Substitutions in a minibinder against a CheX-like domain

The target, a chemotaxis phosphatase CheX-like domain-containing protein from Planctomycetota: MVAAIASDNPTATLPVNEKLFRAISTSVEDALSMGGLVASCVGTSSVPIPGNGTITGLIGVHGSASGFVTVNSSETLAMKVVGGLLQDDFSTLSAQIIDGFGELTNIIAGGIKARLSKSEFQFSKITVPSVIIGESYEIAYAKGLEFICVVFELNDPNAIMLDQRLLRVSMSLLRL

The starting minibinder, 73 residues long: EIIYLPGTGLAVEIEPTEDGDEVLVTIYDYDEDDDDLEPLFSRIVRVPPGSPPVDIVFPAADEVLNLSDYLPN

Predicted structure:
Amino acid sequence: MVAAIASDNPTATLPVNEKLFRAISTSVEDALSMGGLVASCVGTSSVPIPGNGTITGLIGVHGSASGFVTVNSSETLAMKVVGGLLQDDFSTLSAQIIDGFGELTNIIAGGIKARLSKSEFQFSKITVPSVIIGESYEIAYAKGLEFICVVFELNDPNAIMLDQRLLRVSMSLLRL
Amino acid sequence: EIIYLPGTGLAVEIEPTEDGDEVLVTIYDYDEDDDDLEPLFSRIVRVPPGSPPVDIVFPAADEVLNLSDYLPN
Repeated sequence: MVAAIASDNPTATLPVNEKLFRAISTSVEDALSMGGLVASCVGTSSVPIPGNGTITGLIGVHGSASGFVTVNSSETLAMKVVGGLLQDDFSTLSAQIIDGFGELTNIIAGGIKARLSKSEFQFSKITVPSVIIGESYEIAYAKGLEFICVVFELNDPNAIMLDQRLLRVSMSLLRL
Repeated sequence: EIIYLPGTGLAVEIEPTEDGDEVLVTIYDYDEDDDDLEPLFSRIVRVPPGSPPVDIVFPAADEVLNLSDYLPN
């Protein structure tokens, strides 16, 4: 369908930093494939937009660039993603799912670290992940930082319908 | 009001801001030998008034903290 959007220079029209976009996208794709899942990028943003999922993994990064990475998801999507990693099915948000979502956040951040290791966005240290859970909250982002959010829709051929299946991964960095 | 996260070498501090619906969450590197805290990063989390409780969980320390408890109302 939309071949004109994917024209000769698709990356030239991205509203976000290309290095950060590629690092995030590749890291997420690799992390999800560990659990047998496939996702497609369906959006990007260089300005903060509120995530609407109830669960957010949060992890700090530190080095030549410092800041943090977030992974935001609905409870249903979190159970599917973590269930894939653990090779099990879950129907409630348990401590095991929360622990696994923290591990997912760590895996994604580690993949980003590896892919930025020779760039101006290099960071050498990743903190222990935390997981924020609530129905209504917002993580504030400071102005003037490099910011990127990449939105993924998971593709599951056994899924019955297109519920909200968006995984939002964001990164906010200050180069030192 | 520093909360030490057992088994991680880290500590956390949760403080309300002036805005009454925000908390500042700061993660520290804790050096037990020097009893010293080095801030690693911090972020403001906004919890709108009247919202259901919002938790932050540190799975590596088996710690659950209710961010709403640190707000004035």

The site lies mostly on the target's β-strands and adjoining loops. The binder's third strand forms backbone hydrogen bonds with target Glu138 and Ala140, and its fourth with target Val131 and Ile133. All structures and binding outcomes here are computed, not measured. Each variant is made from, and compared with, the best design so far, called the template.

1. Problem: Would you expect F41I/V57M to help this binder engage the target? Solution: No, it is predicted to hinder engagement. On the third strand, Phe41 rests against target Leu58 and Gly60, whereas isoleucine meets target Phe68 instead. On the fourth, Met57 keeps valine's contacts and adds target Ile133. The altered packing at 41 may be responsible, but neither substitution is tried alone.

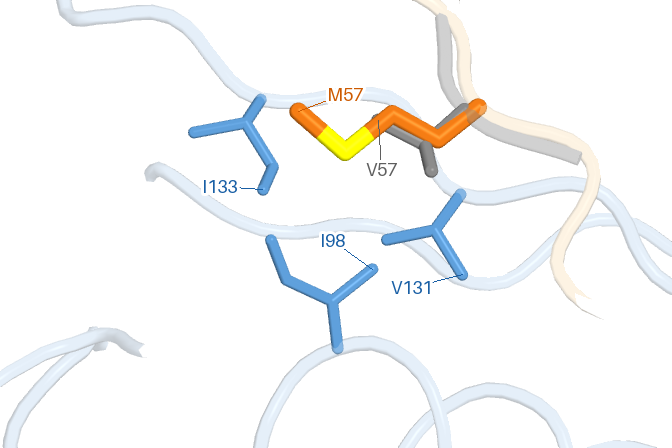
V57M beside target Ile98, Val131 and Ile133, with the old side chain gray, the new one orange and target residues blue. These views use one predicted model apiece and draw its polar contacts as dashes; a bond that most other predictions lack is treated as absent in the text.

2. Problem: Will V45K let the binder engage more strongly? Solution: No, predicted binding is far weaker. Third-strand Val45 lies against target Tyr137, and the lysine variant cannot be placed reliably. A long, charged side chain probably suits this aromatic surface poorly.

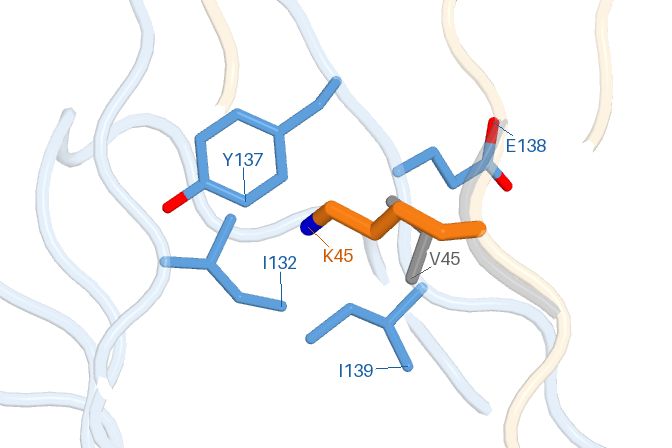
V45K overlaid on the template's pose, near target Ile132, Tyr137 and Ile139.

3. Problem: Does R46E do anything to binding? Solution: Yes, it weakens predicted binding. This third-strand position keeps its backbone hydrogen bond to target Glu138, so the likely cost is repulsion between neighboring glutamates.

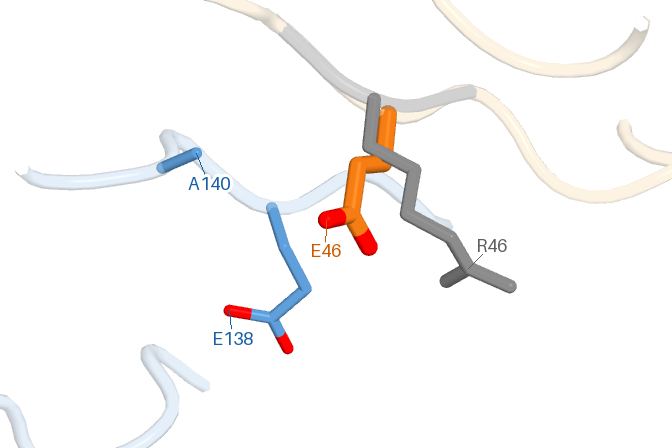
R46E with target Glu138 and Ala140.

4. Problem: Describe the change in predicted affinity resulting from F41H/S68R. Solution: Predicted affinity rises, and this variant becomes the template. His41 stays against target Gly60 and trades Leu58 for His62, while binder Arg43 shifts from target Ile139 to Leu58. Loop position 68 makes no consistent contact before or after. A smaller, polar ring may fit well at 41, though the two effects cannot be separated.

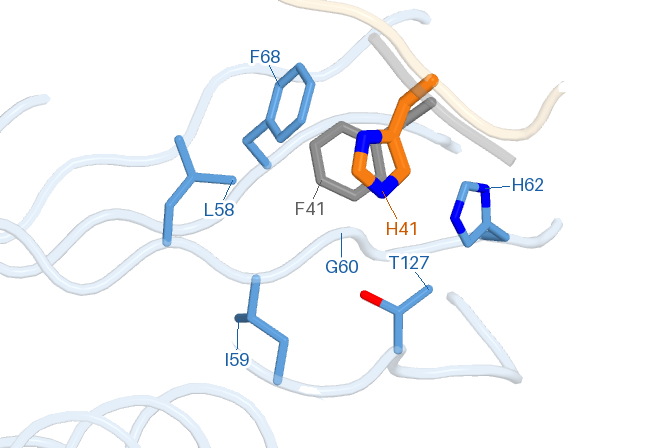
F41H among target Leu58, Gly60, His62 and Phe68.

5. Problem: Classify R46V as affinity-enhancing, affinity-reducing or neutral. Solution: It is predicted to be neutral, so the template stays. In this template Arg46 forms a salt bridge with target Glu138. Valine replaces that with packing and retains the backbone bond, suggesting that the positive charge is dispensable.

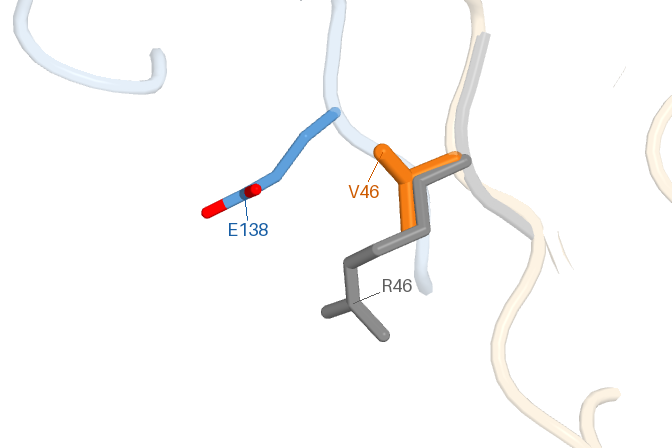
R46V beside target Glu138.

6. Problem: Does I44E/P52F sacrifice binding strength? Solution: Yes, predicted strength drops sharply. Third-strand Ile44 meets target Ala140 through packing and a backbone bond, while loop residue Pro52 grazes target Glu135. The variant has no trustworthy modelled arrangement. Added negative charge or loss of proline's rigidity could each contribute.

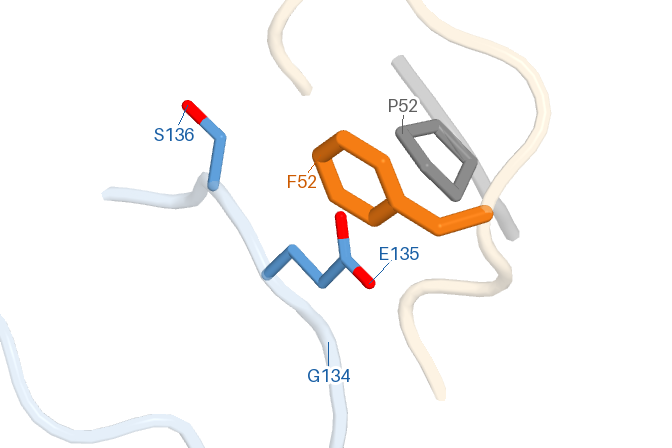
P52F overlaid on the template's pose, near target Gly134, Glu135 and Ser136.

7. Problem: Would you expect R46E to help on the present template? Solution: No, it is predicted to hinder engagement severely. Arginine's salt bridge to target Glu138 becomes impossible, and the binder's placement is uncertain. Since valine is tolerated here, repulsion is a likelier cause than the lost bridge alone.

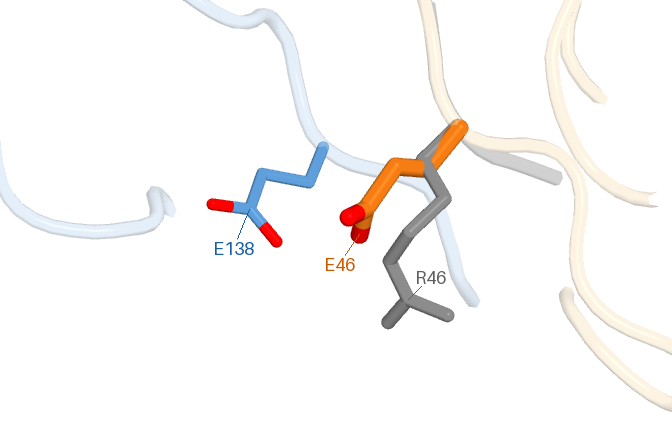
R46E overlaid on the template's pose, beside target Glu138.

8. Problem: Will L40D/S42F let the binder engage more strongly? Solution: No, modelled engagement is weaker. On the third strand, Leu40 leans on target His62, whereas aspartate only brushes target Gly67. Ser42 skims target Phe68, and phenylalanine reaches Leu58. Binder Asp29 gains contacts, but Arg46 loses its backbone bond and Ile56 leaves target Ser130. Either substitution may unsettle the strand pairing.

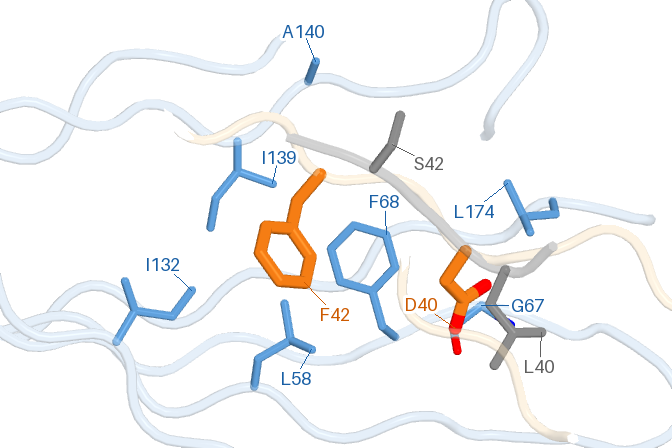
L40D/S42F near target Leu58, Gly67 and Phe68, with the template overlaid on the variant's pose.

9. Problem: Does I44F do anything to binding? Solution: Not really, it is predicted to be neutral and is not kept. Phenylalanine loses the packing against target Ala140 but preserves the backbone bond, and binder Arg43 regains target Ile139. The backbone may matter most at 44.

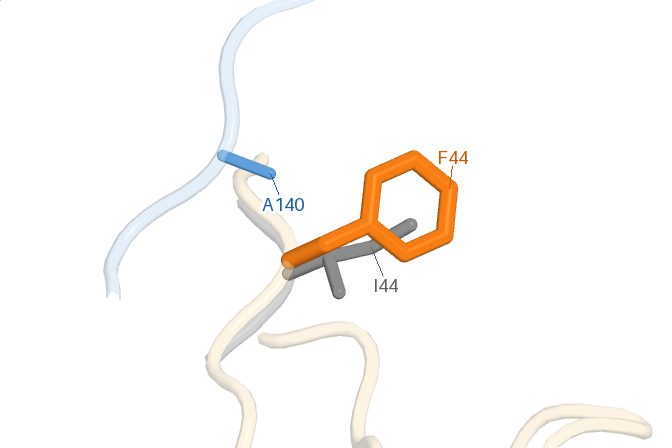
I44F beside target Ala140.

10. Problem: Describe the change in predicted affinity resulting from L10M. Solution: Predicted affinity rises, and Met10 joins the template. On the first strand, leucine contacts target Val128, while methionine spans both Thr127 and Val128. Binder Ile27 and Leu40 also gain contact with Thr127, and Leu40 with target Lys125. The longer, flexible side chain seems to follow this target loop more closely.

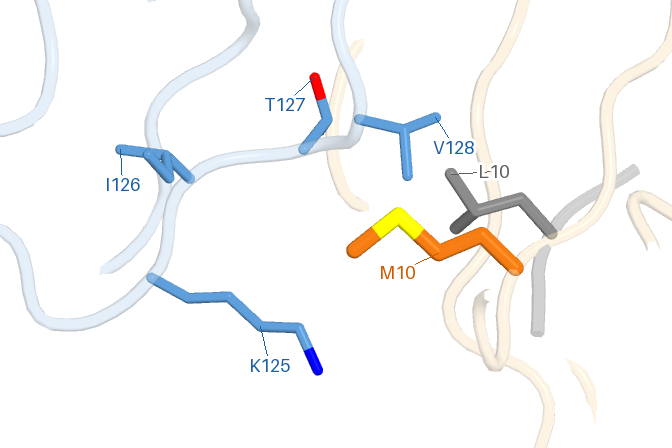
L10M along the target stretch from Lys125 to Val128.

11. Problem: Classify L5D as affinity-enhancing, affinity-reducing or neutral. Solution: It is predicted to be strongly affinity-reducing. Either residue at this loop position only grazes target Val128, so direct contact does not explain the drop. Binder Leu40 loses its hydrogen bond to target His62 and its packing against Lys125 and Thr127, suggesting that aspartate disturbs the binder's own structure.

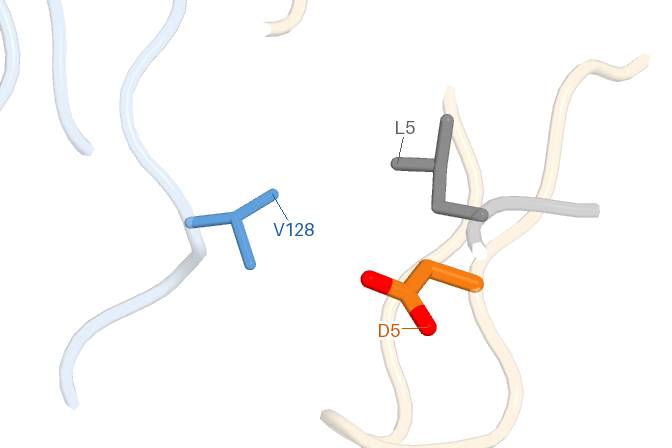
L5D near target Val128.

12. Problem: Does L40Q/I56V sacrifice binding strength? Solution: Yes, much predicted strength is lost. Gln40 still touches target His62 but lacks leucine's backbone hydrogen bond to it and the contacts with target Lys125 and Thr127. On the fourth strand, the shorter Val56 keeps target Ile132 and loses Ser130. Binder His41 and Pro59 also shed contacts. Poorer packing at either substituted site could be responsible.

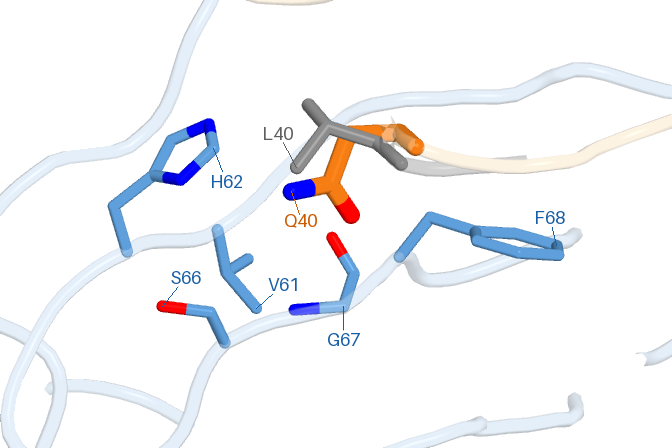
L40Q near target Val61, His62 and Phe68, with the template overlaid on the variant's pose.

13. Problem: Would you expect L40N/D55A to help the binder engage? Solution: No, it is expected to hinder engagement. Asn40 makes only glancing contacts with target Gly60, Val61, His62 and Thr127, while fourth-strand Ala55 retains the backbone bond to target Ile133. This points toward the loss of leucine's packing, without isolating it.

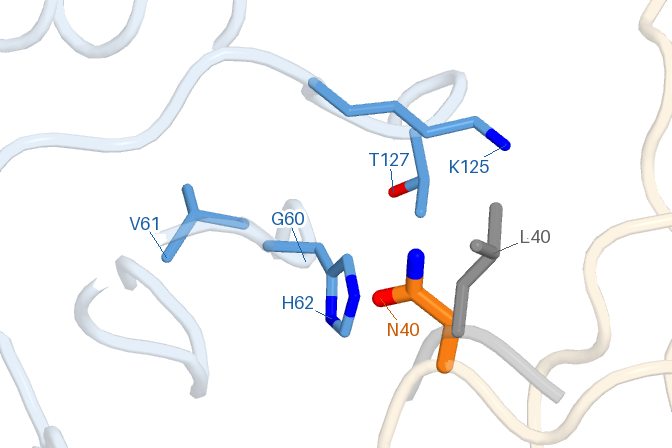
L40N among target Gly60, His62, Lys125 and Thr127.

14. Problem: Will M10I let the binder engage more strongly? Solution: No, computed binding is weaker. Isoleucine keeps target Val128 but misses Thr127, as leucine does. Binder Ile27 also leaves Thr127, and Leu40 loses its bond to target His62 and contact with Lys125. Branched side chains apparently lack methionine's reach.

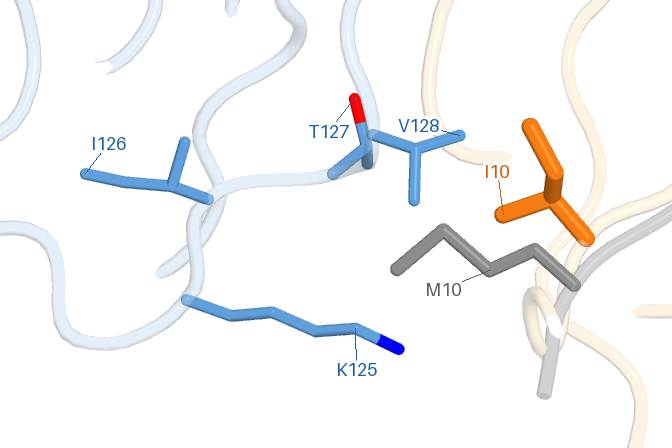
M10I beside target Thr127 and Val128.

15. Problem: Does R43F do anything to binding? Solution: Yes, it strengthens predicted binding and enters the template. Both side chains at this third-strand position lie against target Leu58 and Phe68, but an aromatic ring probably suits that hydrophobic patch better than a charge. Binder His41 gains packing and a hydrogen bond with target His62. The Ile27 and Leu40 contacts lost with M10I disappear here too, so they seem inessential.

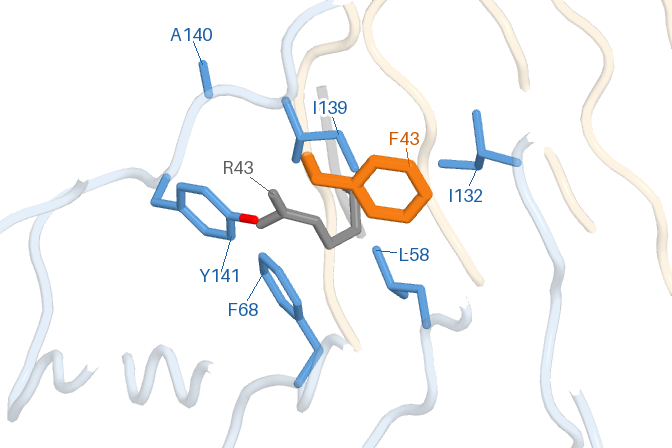
R43F among target Leu58, Phe68, Ile132 and Ile139.

16. Problem: Describe the change in predicted affinity resulting from I44V. Solution: Predicted affinity holds steady, and Ile44 stays. Valine preserves both the packing and the backbone bond with target Ala140, so isoleucine's extra carbon appears to add little.

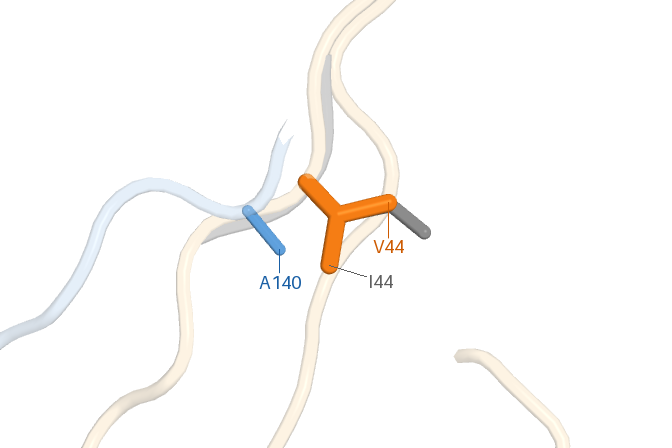
I44V beside target Ala140.

17. Problem: Classify V57F as affinity-enhancing, affinity-reducing or neutral. Solution: It is neutral in the prediction and is not kept. Phenylalanine retains the contact with target Ile98 and the backbone bond to Val131, and adds packing against target Val131 and Ile133. Broader contact need not raise predicted affinity.

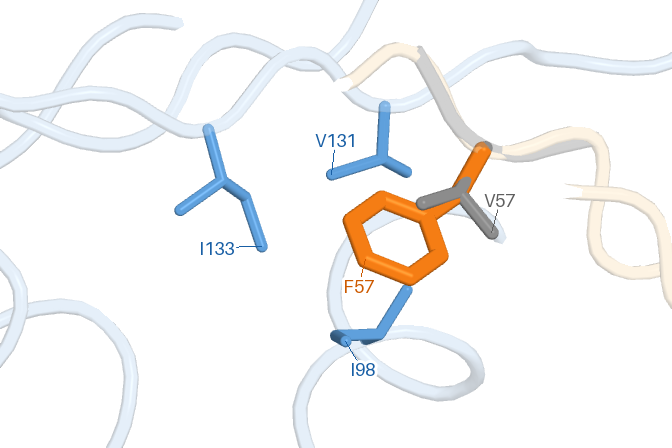
V57F with target Ile98, Val131 and Ile133.

18. Problem: Does R46Y sacrifice binding strength? Solution: No, predicted strength is preserved, and the template is unchanged. Tyrosine keeps the backbone bond to target Glu138 and also rests against that residue, as valine does. Size seems to matter less here than avoiding negative charge.

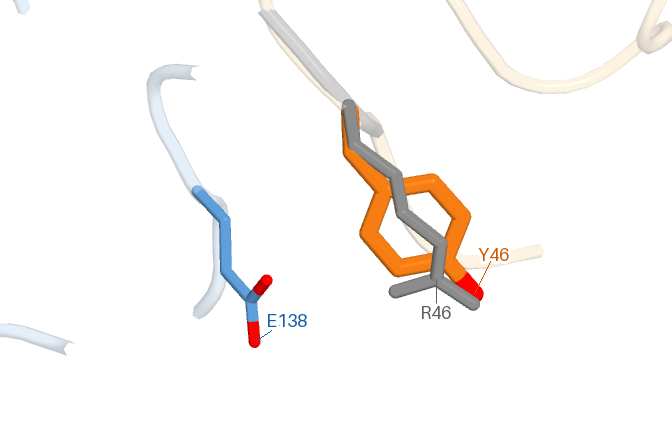
R46Y beside target Glu138.

The best design carries L10M/F41H/R43F/S68R. It is predicted to bind far better than the starting design, with a confidently modelled interface.

Its sequence: EIIYLPGTGMAVEIEPTEDGDEVLVTIYDYDEDDDDLEPLHSFIVRVPPGSPPVDIVFPAADEVLNLRDYLPN

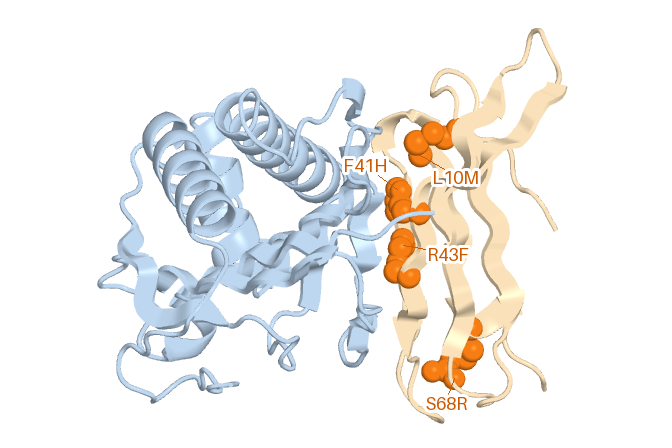
The final complex, with the target pale blue, the binder pale orange and the side chains from L10M/F41H/R43F/S68R as orange spheres.

The predictions favor a binder that pairs its backbone with the target's and surrounds those bonds with mostly hydrophobic packing. Binder positions 44, 46, 55 and 57 bond to target Ala140, Glu138, Ile133 and Val131, respectively. Several of these allow a choice of side chain: isoleucine, valine or phenylalanine at 44, arginine, valine or tyrosine at 46, and valine or phenylalanine at 57.

The clearest predicted gains come from a flexible methionine at 10, spanning target Thr127 and Val128, and phenylalanine at 43, against target Leu58 and Phe68. The models also favor keeping nonpolar Val45 against target Tyr137. Binder Leu40 and His41 beside target His62, and Ile56 against target Ser130 and Ile132, look preferable too, though only paired substitutions support them. Binder Asp29 forms a salt bridge with target Lys125 whose value is untested.

The predictions argue against glutamate at binder position 46, lysine at 45 and aspartate at 5, even though that last position hardly meets the target. With less certainty, they also discourage polar replacements for Leu40 and the combination I44E/P52F.